The starting design was a 68-residue minibinder that sat with two of its strands and several loops against the helices, strands and loops of a Streptomyces polyketide cyclase. Every structure and binding outcome described here came from computation, and none was measured.

Target sequence: MRQPAIVGSIEIAAYPATVYGLITDLSSWHKFAVETRIPAGALPVELVPGATFHAWNRNGLWLWRTTTTVLHAEPFRTLAFEVKSFGRPVSTWRYDIVPTERGSRVTESTRDMRGKAMCLLSVAVTGVVDRDARNRRNIDLTLMQLKTAAEKPA

Starting binder: MKIAYFRYKGNSSKFKKGKIYKAYPDPKGYTYANPKRGKFYAISEEKSLEEALKKNPDYEFIKEEEVQ

Predicted structure:
């Protein structure tokens, strides 16, 4: 049985298409992602199920690479992807976007997919002992930064 | 959700003439085209993808398909 999802939500005063554009631009991730950087040369042409790209992640002096595969992409509604490290699933991540009268409600969620051995290895590789607590903080920060980026005048 | 494919026939800095692109409906009532990852441009207030694309001669409607 998999771990429960960690979920966060925020209201953003921007159209769903604006929010979806930002999260799928990938090259703009440095504006709101806390741990993750995506090299420009690793970006897929199109975000469709099965598209795969590499990302770099950082925690202080720890730096590690992950492989991301898109699981679902419904423009203006949903982007979901699976993260792998060492060829094994680490987590799934999902953005859900719902239109509201004032713009959009954006929900970010993640599920831990690690087995016991990967959990232990992950501490050494990332320097993060409590991944759930870190993910809760990172979701809140990412959503706030996404709101800031999406609400900027074009 | 339905998506449509169209060939661009006009002149624009955002679309390349002759290239095939995807168009998407939005819950807020616009049809958007996606010429570049992360770039969605409103191209019509029509919610019908076929009608949105056919009413402007810059767009050549090719097909609709349902995606899951």
């Amino acid at each position: 049985m998999r771990q429960p999802a960690i979920v966060g939500s925020i209201e953003i005063a921007a159209y769903p298409a604006t929010v979806y554009g930002l999260i799928t631009d990938l090259s703009s991730w440095h504006k709101f992602a806390v741990e993750t950087r995506i090299p420009a040369g690793a970006l897929p042409v199109e975000l469709v199920p099965g598209a795969t790209f590499h990302a770099w992640n950082r925690n202080g002096l720890w730096l590690w690479r992950t492989t991301t595969t898109v699981l679902h992409a419904e423009p203006f509604r949903t982007l979901a992807f699976e993260v792998k490290s060492f060829g094994r699933p680490v987590s799934t991540w999902r953005y859900d976007i719902v239109p509201t009268e004032r713009g959009s409600r954006v929900t970010e969620s993640t599920r831990d997919m690690r087995g016991k051995a990967m959990c232990l290895l992950s501490v050494a590789v990332t320097g993060v002992v409590d991944r759930d607590a870190r993910n809760r903080r990172n979701i809140d920060l990412t959503l706030m930064q996404l709101k800031t980026a999406a609400e900027k005048p074009a | 959700m339905k998506i449509a494919y169209f060939r661009y026939k006009g002149n624009s800095s955002k679309f390349k003439k002759g290239k095939i692109y995807k168009a998407y409906p939005d819950p807020k009532g616009y049809t958007y085209a996606n010429p570049k990852r992360g770039k969605f441009y409103a191209i019509s207030e029509e919610k019908s993808l076929e009608e949105a694309l056919k009413k402007n001669p810059d767009y050549e409607f090719i097909k609709e398909e349902e995606v899951q």

The binder's Tyr24, Asp26, Tyr32 and Phe40 gathered around target Phe76, and its Met1 lay against neighbouring Pro75. On one side, binder Pro27 and Lys28 reached target Pro99 and Thr100. On the other, binder Lys22 paired with target Glu46, while binder Arg37 hydrogen-bonded to the target backbone at Asp25 and Pro44 and rested against Leu26, Leu43 and Leu47. Each step mutated the best binder so far, called the template.

The first step changed aspartate 26 to tyrosine and glycine 38 to arginine. Asp26, in strand 2, had leaned on target Phe76, and Gly38, in a loop, had grazed target Gly21, Thr24 and Asp25. The sequence containing both mutations was predicted to bind more loosely. It could not be placed reliably on the target, and either larger side chain could have been responsible.

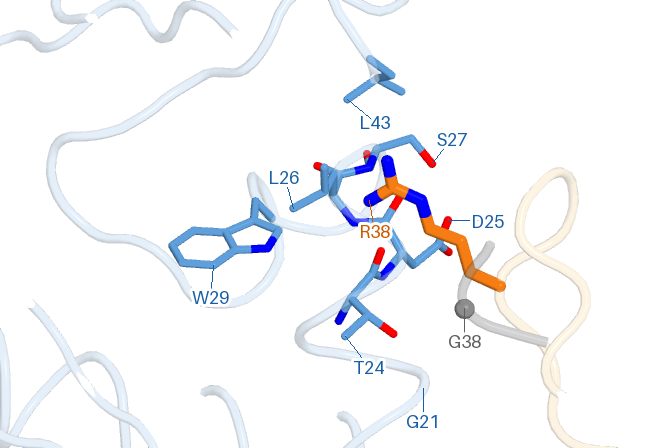
Glycine 38 to arginine, laid onto the earlier pose near target Gly21, Thr24 and Asp25, with the old residue gray, the new one orange and the target's residues blue. In every panel, a dashed line is a polar contact in that particular model; a bond that most other predictions lack is treated as absent in the text.

The next step changed only glycine 38 to lysine, beside the same target helix. For predicted binding, this was harmful. No dependable pose emerged, suggesting that a long, charged side chain fitted poorly there.

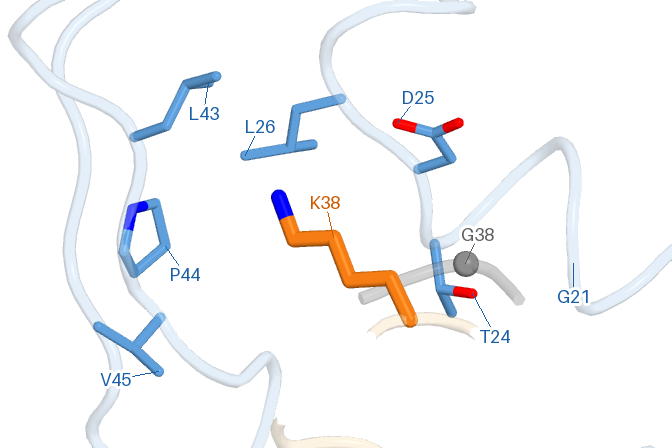
Glycine 38 to lysine, near target Gly21, Thr24, Asp25 and Leu43.

Valine 67 to leucine altered a loop residue near the binder's C terminus that had no lasting contact with the target. Relative to the template, it made the modelled interaction stronger, and it was kept. Leu67 made no steady contact either, so any effect was probably indirect. Elsewhere, binder Met1 met target Phe76, binder Tyr30 met target Tyr15, and binder Asp26 formed a salt bridge with target Arg77, while binder Lys28 lost its hydrogen bond to target Thr100.

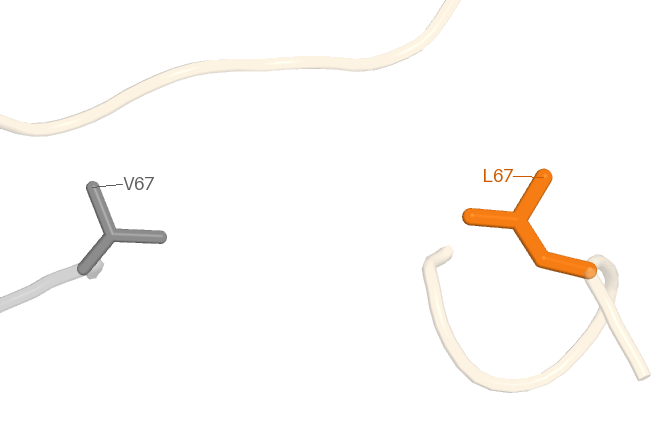
Valine 67 to leucine, with the old binder laid onto the new pose and no target residue close enough to draw.

Proline 27 to tyrosine replaced a loop residue that, in this template, only brushed target Arg77. It enhanced predicted affinity and was carried forward. Tyr27 lay against target Pro16, Arg77 and Pro99 and hydrogen-bonded to the backbone of Ile97. Aromatic rings stack well on prolines, which probably outweighed the loss of the Asp26 salt bridge and of the contacts from binder Met1 and Lys28 to target Phe76 and Pro99, respectively.

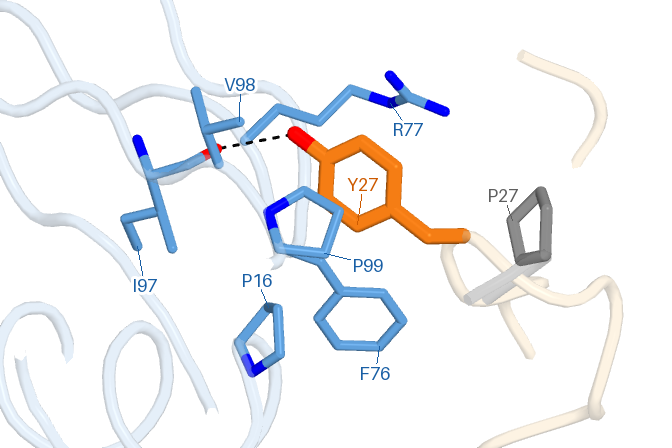
Proline 27 to tyrosine, among target Pro16, Arg77, Ile97 and Pro99.

Aspartate 26 to lysine reversed the charge of a residue resting on target Phe76. The resulting sequence was predicted to bind far more loosely. It had no reliable pose, though repulsion from nearby target Arg77 was a plausible cause.

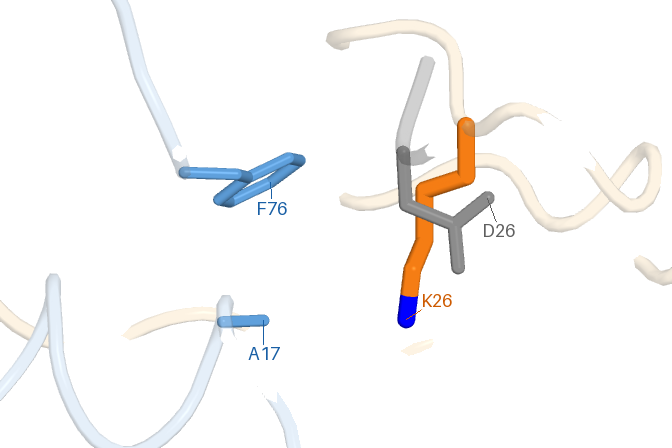
Aspartate 26 to lysine, laid onto the earlier pose beside target Ala17 and Phe76.

Glycine 38 to alanine added a methyl group where the binder skimmed target Gly21, Leu22, Thr24 and Asp25. For computed binding, this was very harmful, and no trustworthy placement was found. With even alanine disfavored, the loop probably needed glycine's small size or its unusual backbone angles.

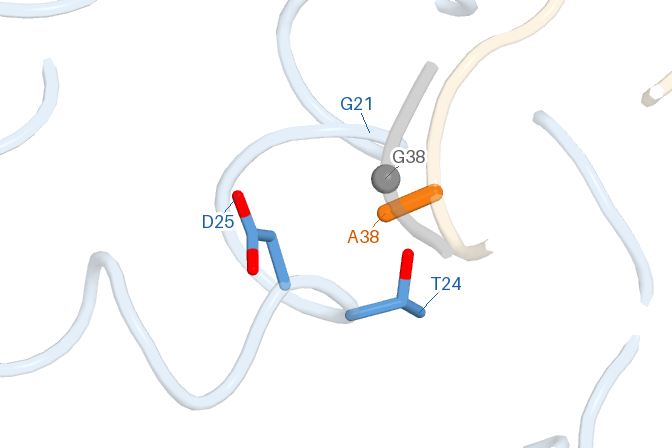
Glycine 38 to alanine, beside target Gly21, Thr24 and Asp25.

Tyrosine 27 to methionine exchanged the ring that touched target Pro16, Arg77, Ile97 and Pro99 for a flexible, nonpolar chain. Relative to the template, it made the predicted interaction much weaker. The pose became uncertain, suggesting that hydrophobicity alone could not stand in for a rigid ring and its hydroxyl.

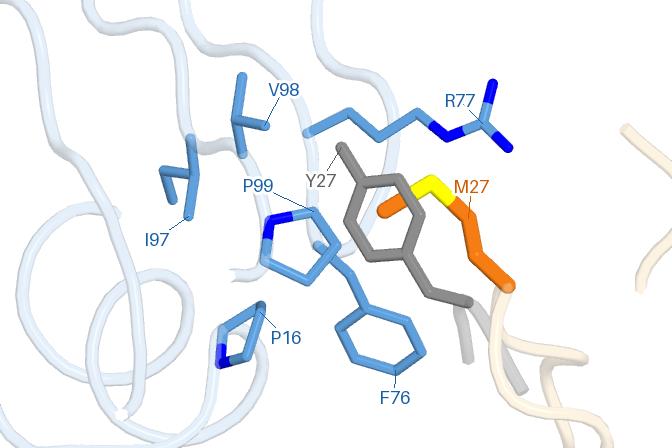
Tyrosine 27 to methionine, among target Pro16, Arg77, Ile97 and Pro99.

Tyrosine 32 to phenylalanine removed the hydroxyl from a strand 3 residue lying against target Ala17 and Phe76. It sharply diminished expected affinity and left no dependable pose. The contacts did not explain this, since Tyr32 had shown no hydrogen bond to the target.

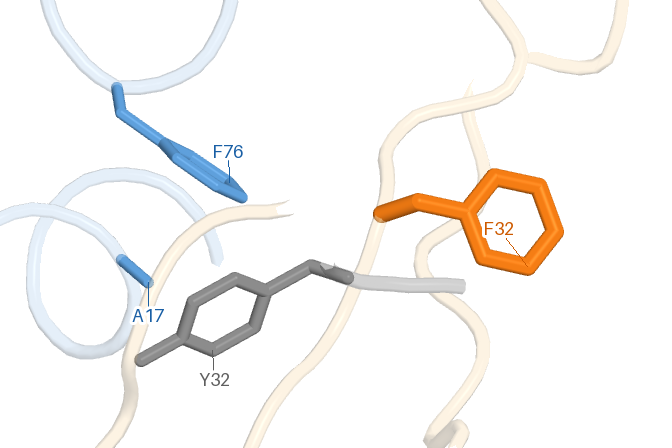
Tyrosine 32 to phenylalanine, beside target Ala17 and Phe76.

Tyrosine 27 to asparagine put a small amide where the ring had met target Pro16, Arg77 and Pro99. This sequence bound far more loosely in the prediction and could not be positioned with confidence. Asparagine can form hydrogen bonds, but was probably too short to cover the prolines or reach the target backbone at Ile97.

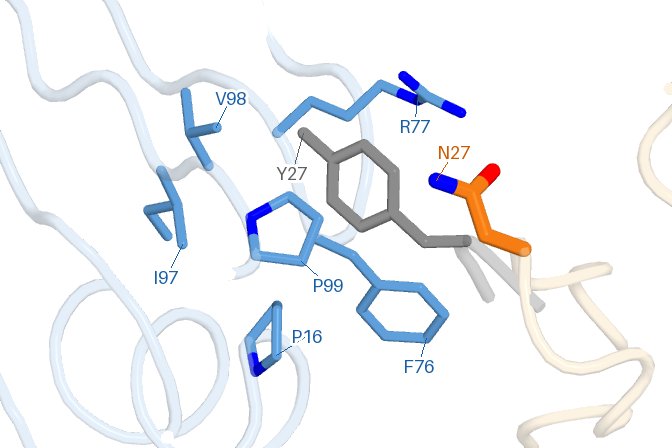
Tyrosine 27 to asparagine, laid onto the earlier pose near target Pro16, Arg77, Ile97 and Pro99.

Tyrosine 27 to tryptophan offered the same patch a larger ring system. For modelled binding, it was harmful, though less so than methionine or asparagine. Trp27 still touched target Arg77 and Pro99 but lacked the Pro16 contact and the Ile97 hydrogen bond. An aromatic face apparently preserved part of the fit, with the rest depending on tyrosine's shape and hydroxyl.

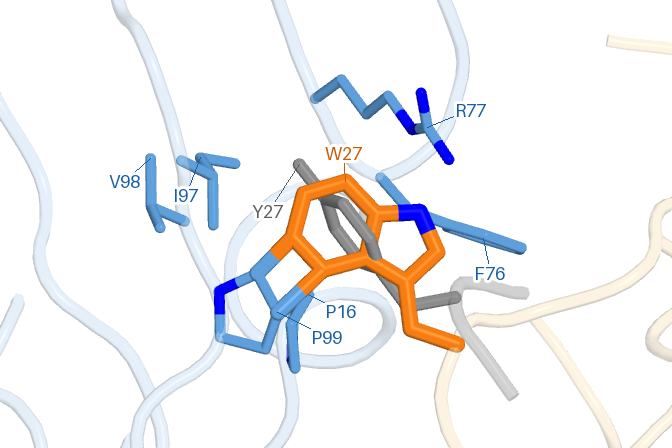
Tyrosine 27 to tryptophan, among target Pro16, Arg77, Ile97 and Pro99.

Lysine 22 to arginine changed the strand 2 residue that formed a salt bridge with target Glu46. Relative to the template, the computed interaction became weaker. Arg22 kept the bridge and also pressed against Glu46, and binder Arg37 regained its contact with target Leu26, so the contacts offered no reason for the decline.

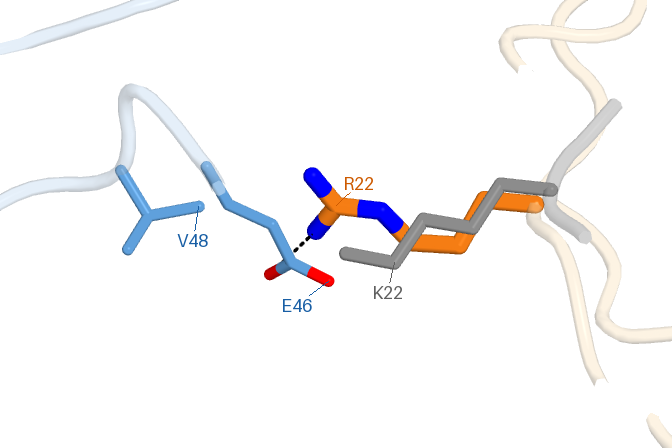
Lysine 22 to arginine, beside target Glu46 and Val48.

Proline 25 to phenylalanine enlarged a strand 2 residue that had scarcely reached target Phe76. It diminished predicted affinity. Phe25 found no steady partner, and binder Tyr27 lost target Pro16, although binder Met1 and Arg37 picked up target Phe76 and Leu26, respectively. The proline may have helped to position the loop carrying Tyr27.

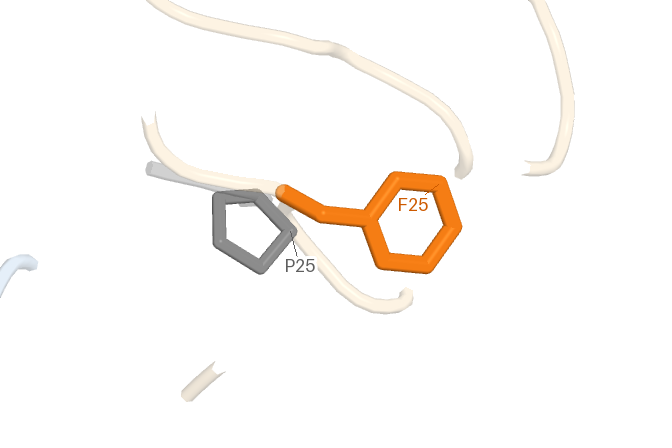
Proline 25 to phenylalanine, with no target residue close enough to draw.

Aspartate 26 to asparagine was then combined with tyrosine 27 to asparagine. The old pair had spanned target Phe76 and the patch around Pro16 and Pro99. The sequence containing both was predicted to bind far more loosely, with no reliable pose. Asn27 alone had already caused a large drop, so the effect of neutralizing Asp26 remained unknown.

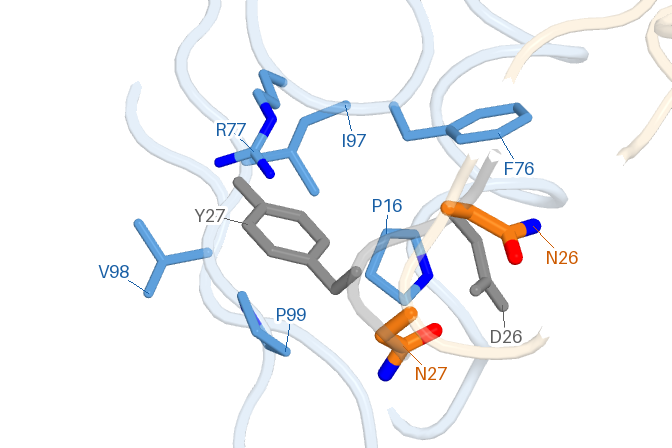
Tyrosine 27 to asparagine and aspartate 26 to asparagine, laid onto the earlier pose near target Pro16, Phe76, Arg77 and Pro99.

Lysine 28 to arginine, in a loop, came with alanine 42 to leucine, in strand 4. Neither old residue touched the target consistently in the template. For predicted binding, the pair was highly beneficial, and both were kept. Arg28 lay against target Tyr15 and hydrogen-bonded to it, binder Arg37 again touched target Leu26, and Leu42 made no steady target contact. Arginine's flat guanidinium group suits a tyrosine partner, and leucine may have firmed up the fold, but their contributions were not separated.

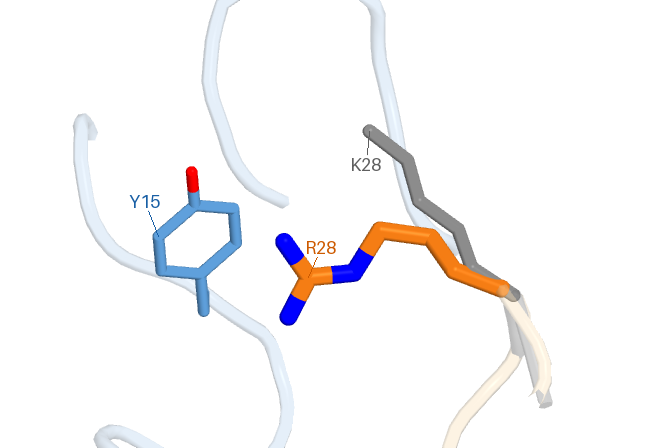
Lysine 28 to arginine, beside target Tyr15.

Isoleucine 3 to valine trimmed a strand 1 residue with no regular target contact. Relative to the template, it made the modelled interaction stronger and was carried forward. Val3 also stayed out of the interface, but binder Met1 gained target Glu74 and binder Leu67 gained target Pro75. A small repacking may have let both ends of the chain settle against the target.

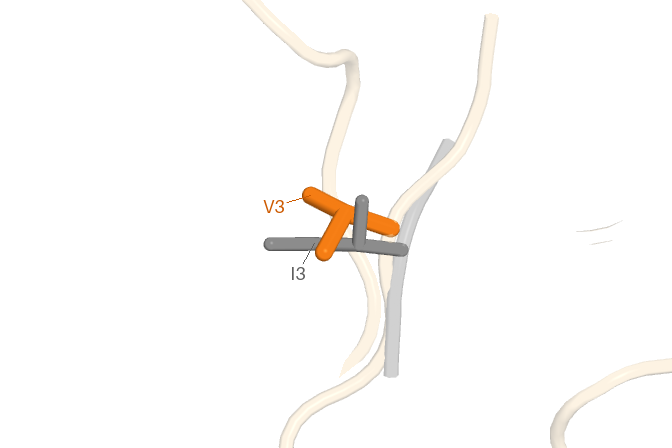
Isoleucine 3 to valine, with no target residue close enough to draw.

Phenylalanine 40 to proline replaced a loop residue nestled against target Tyr20, Gly21 and Phe76. It greatly diminished computed affinity, and no convincing pose remained. Proline probably gave up the aromatic packing and may also have distorted the loop.

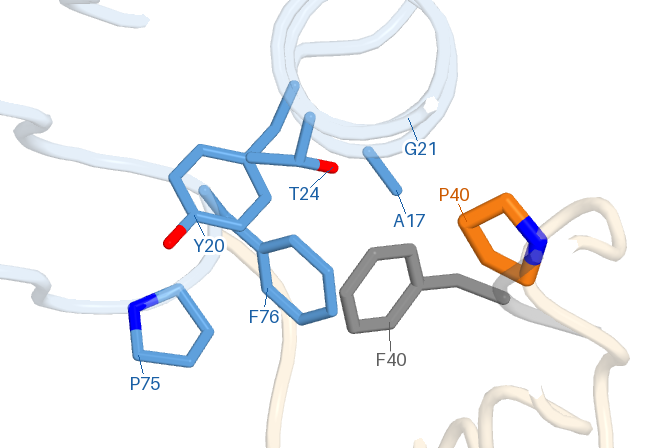
Phenylalanine 40 to proline, laid onto the earlier pose near target Tyr20, Gly21 and Phe76.

Phenylalanine 40 to valine presented those same target residues with a branched, nonpolar side chain. The sequence containing it was expected to bind far more loosely, and its placement was uncertain. Like proline, valine was probably too short to fill the space over target Gly21, where the absence of a side chain left room for a ring.

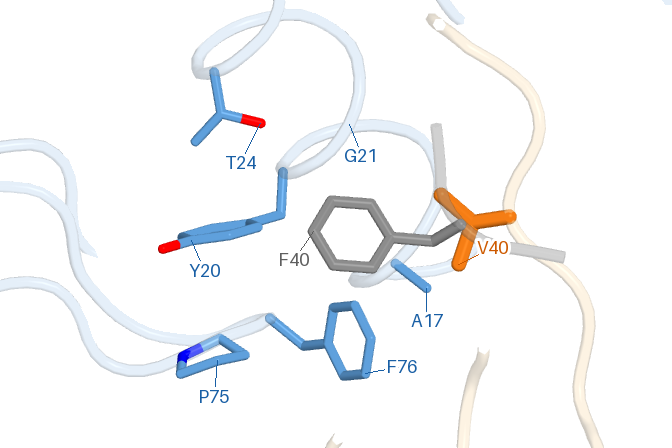
Phenylalanine 40 to valine, near target Tyr20, Gly21 and Phe76.

Tyrosine 24 to isoleucine changed a strand 2 residue that covered target Pro75 and Phe76. For predicted binding, it was harmful. Ile24 touched both, and binder Arg37 added a hydrogen bond to the backbone of target Thr24, but binder Met1 lost target Glu74. A branched chain probably matched the two target rings less well than a flat aromatic face.

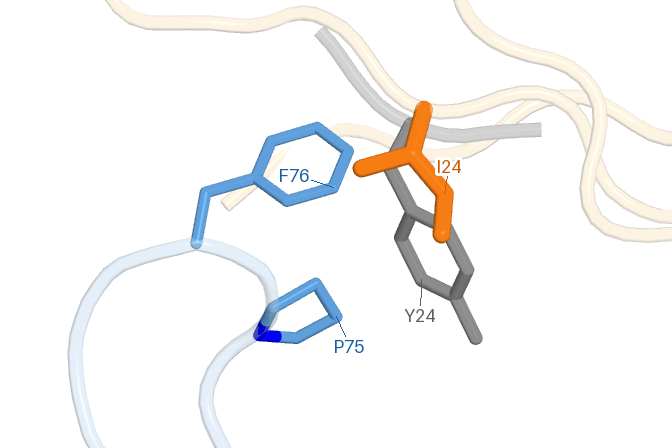
Tyrosine 24 to isoleucine, beside target Pro75 and Phe76.

The best design overall carried isoleucine 3 to valine, proline 27 to tyrosine, lysine 28 to arginine, alanine 42 to leucine and valine 67 to leucine. It was predicted to bind far better than the start, with a confidently modelled interface.

Final binder: MKVAYFRYKGNSSKFKKGKIYKAYPDYRGYTYANPKRGKFYLISEEKSLEEALKKNPDYEFIKEEELQ

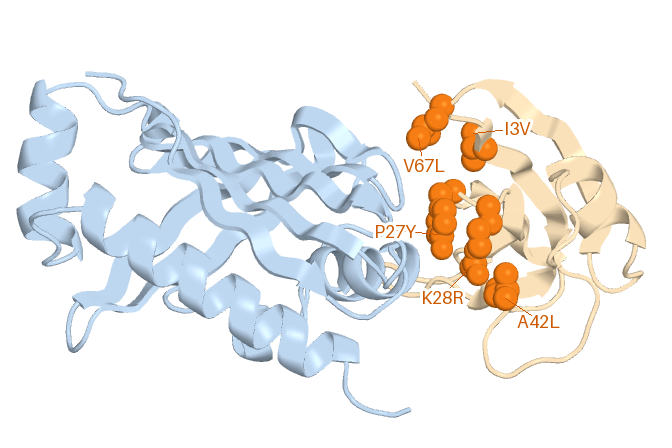
The whole final complex, with the target pale blue, the binder pale orange and the side chains that differ from the start as orange spheres.

The predictions favored a binder that surrounded target Phe76 with aromatic side chains, namely Tyr24, Tyr32 with its hydroxyl, and Phe40, alongside Asp26. At binder position 27 they preferred tyrosine against target Pro16 and Pro99, although its hydrogen bond to Ile97 did not persist in the final model. Basic binder residues lined the rim, with Lys22 paired to target Glu46, Lys39 to target Asp25, and Arg37 bonded to the target backbone; the latter two were never varied. Arg28 against target Tyr15 was favored together with binder Leu42, and the binder's Val3 and Leu67 appeared to help indirectly.

The changes to avoid, by these predictions, were replacing the aromatic rings at binder positions 24, 27 or 40 with nonaromatic residues, putting lysine at 26 or phenylalanine at 25, and adding a side chain at Gly38. Even conservative swaps, to arginine at 22, tryptophan at 27 or phenylalanine at 32, were disfavored.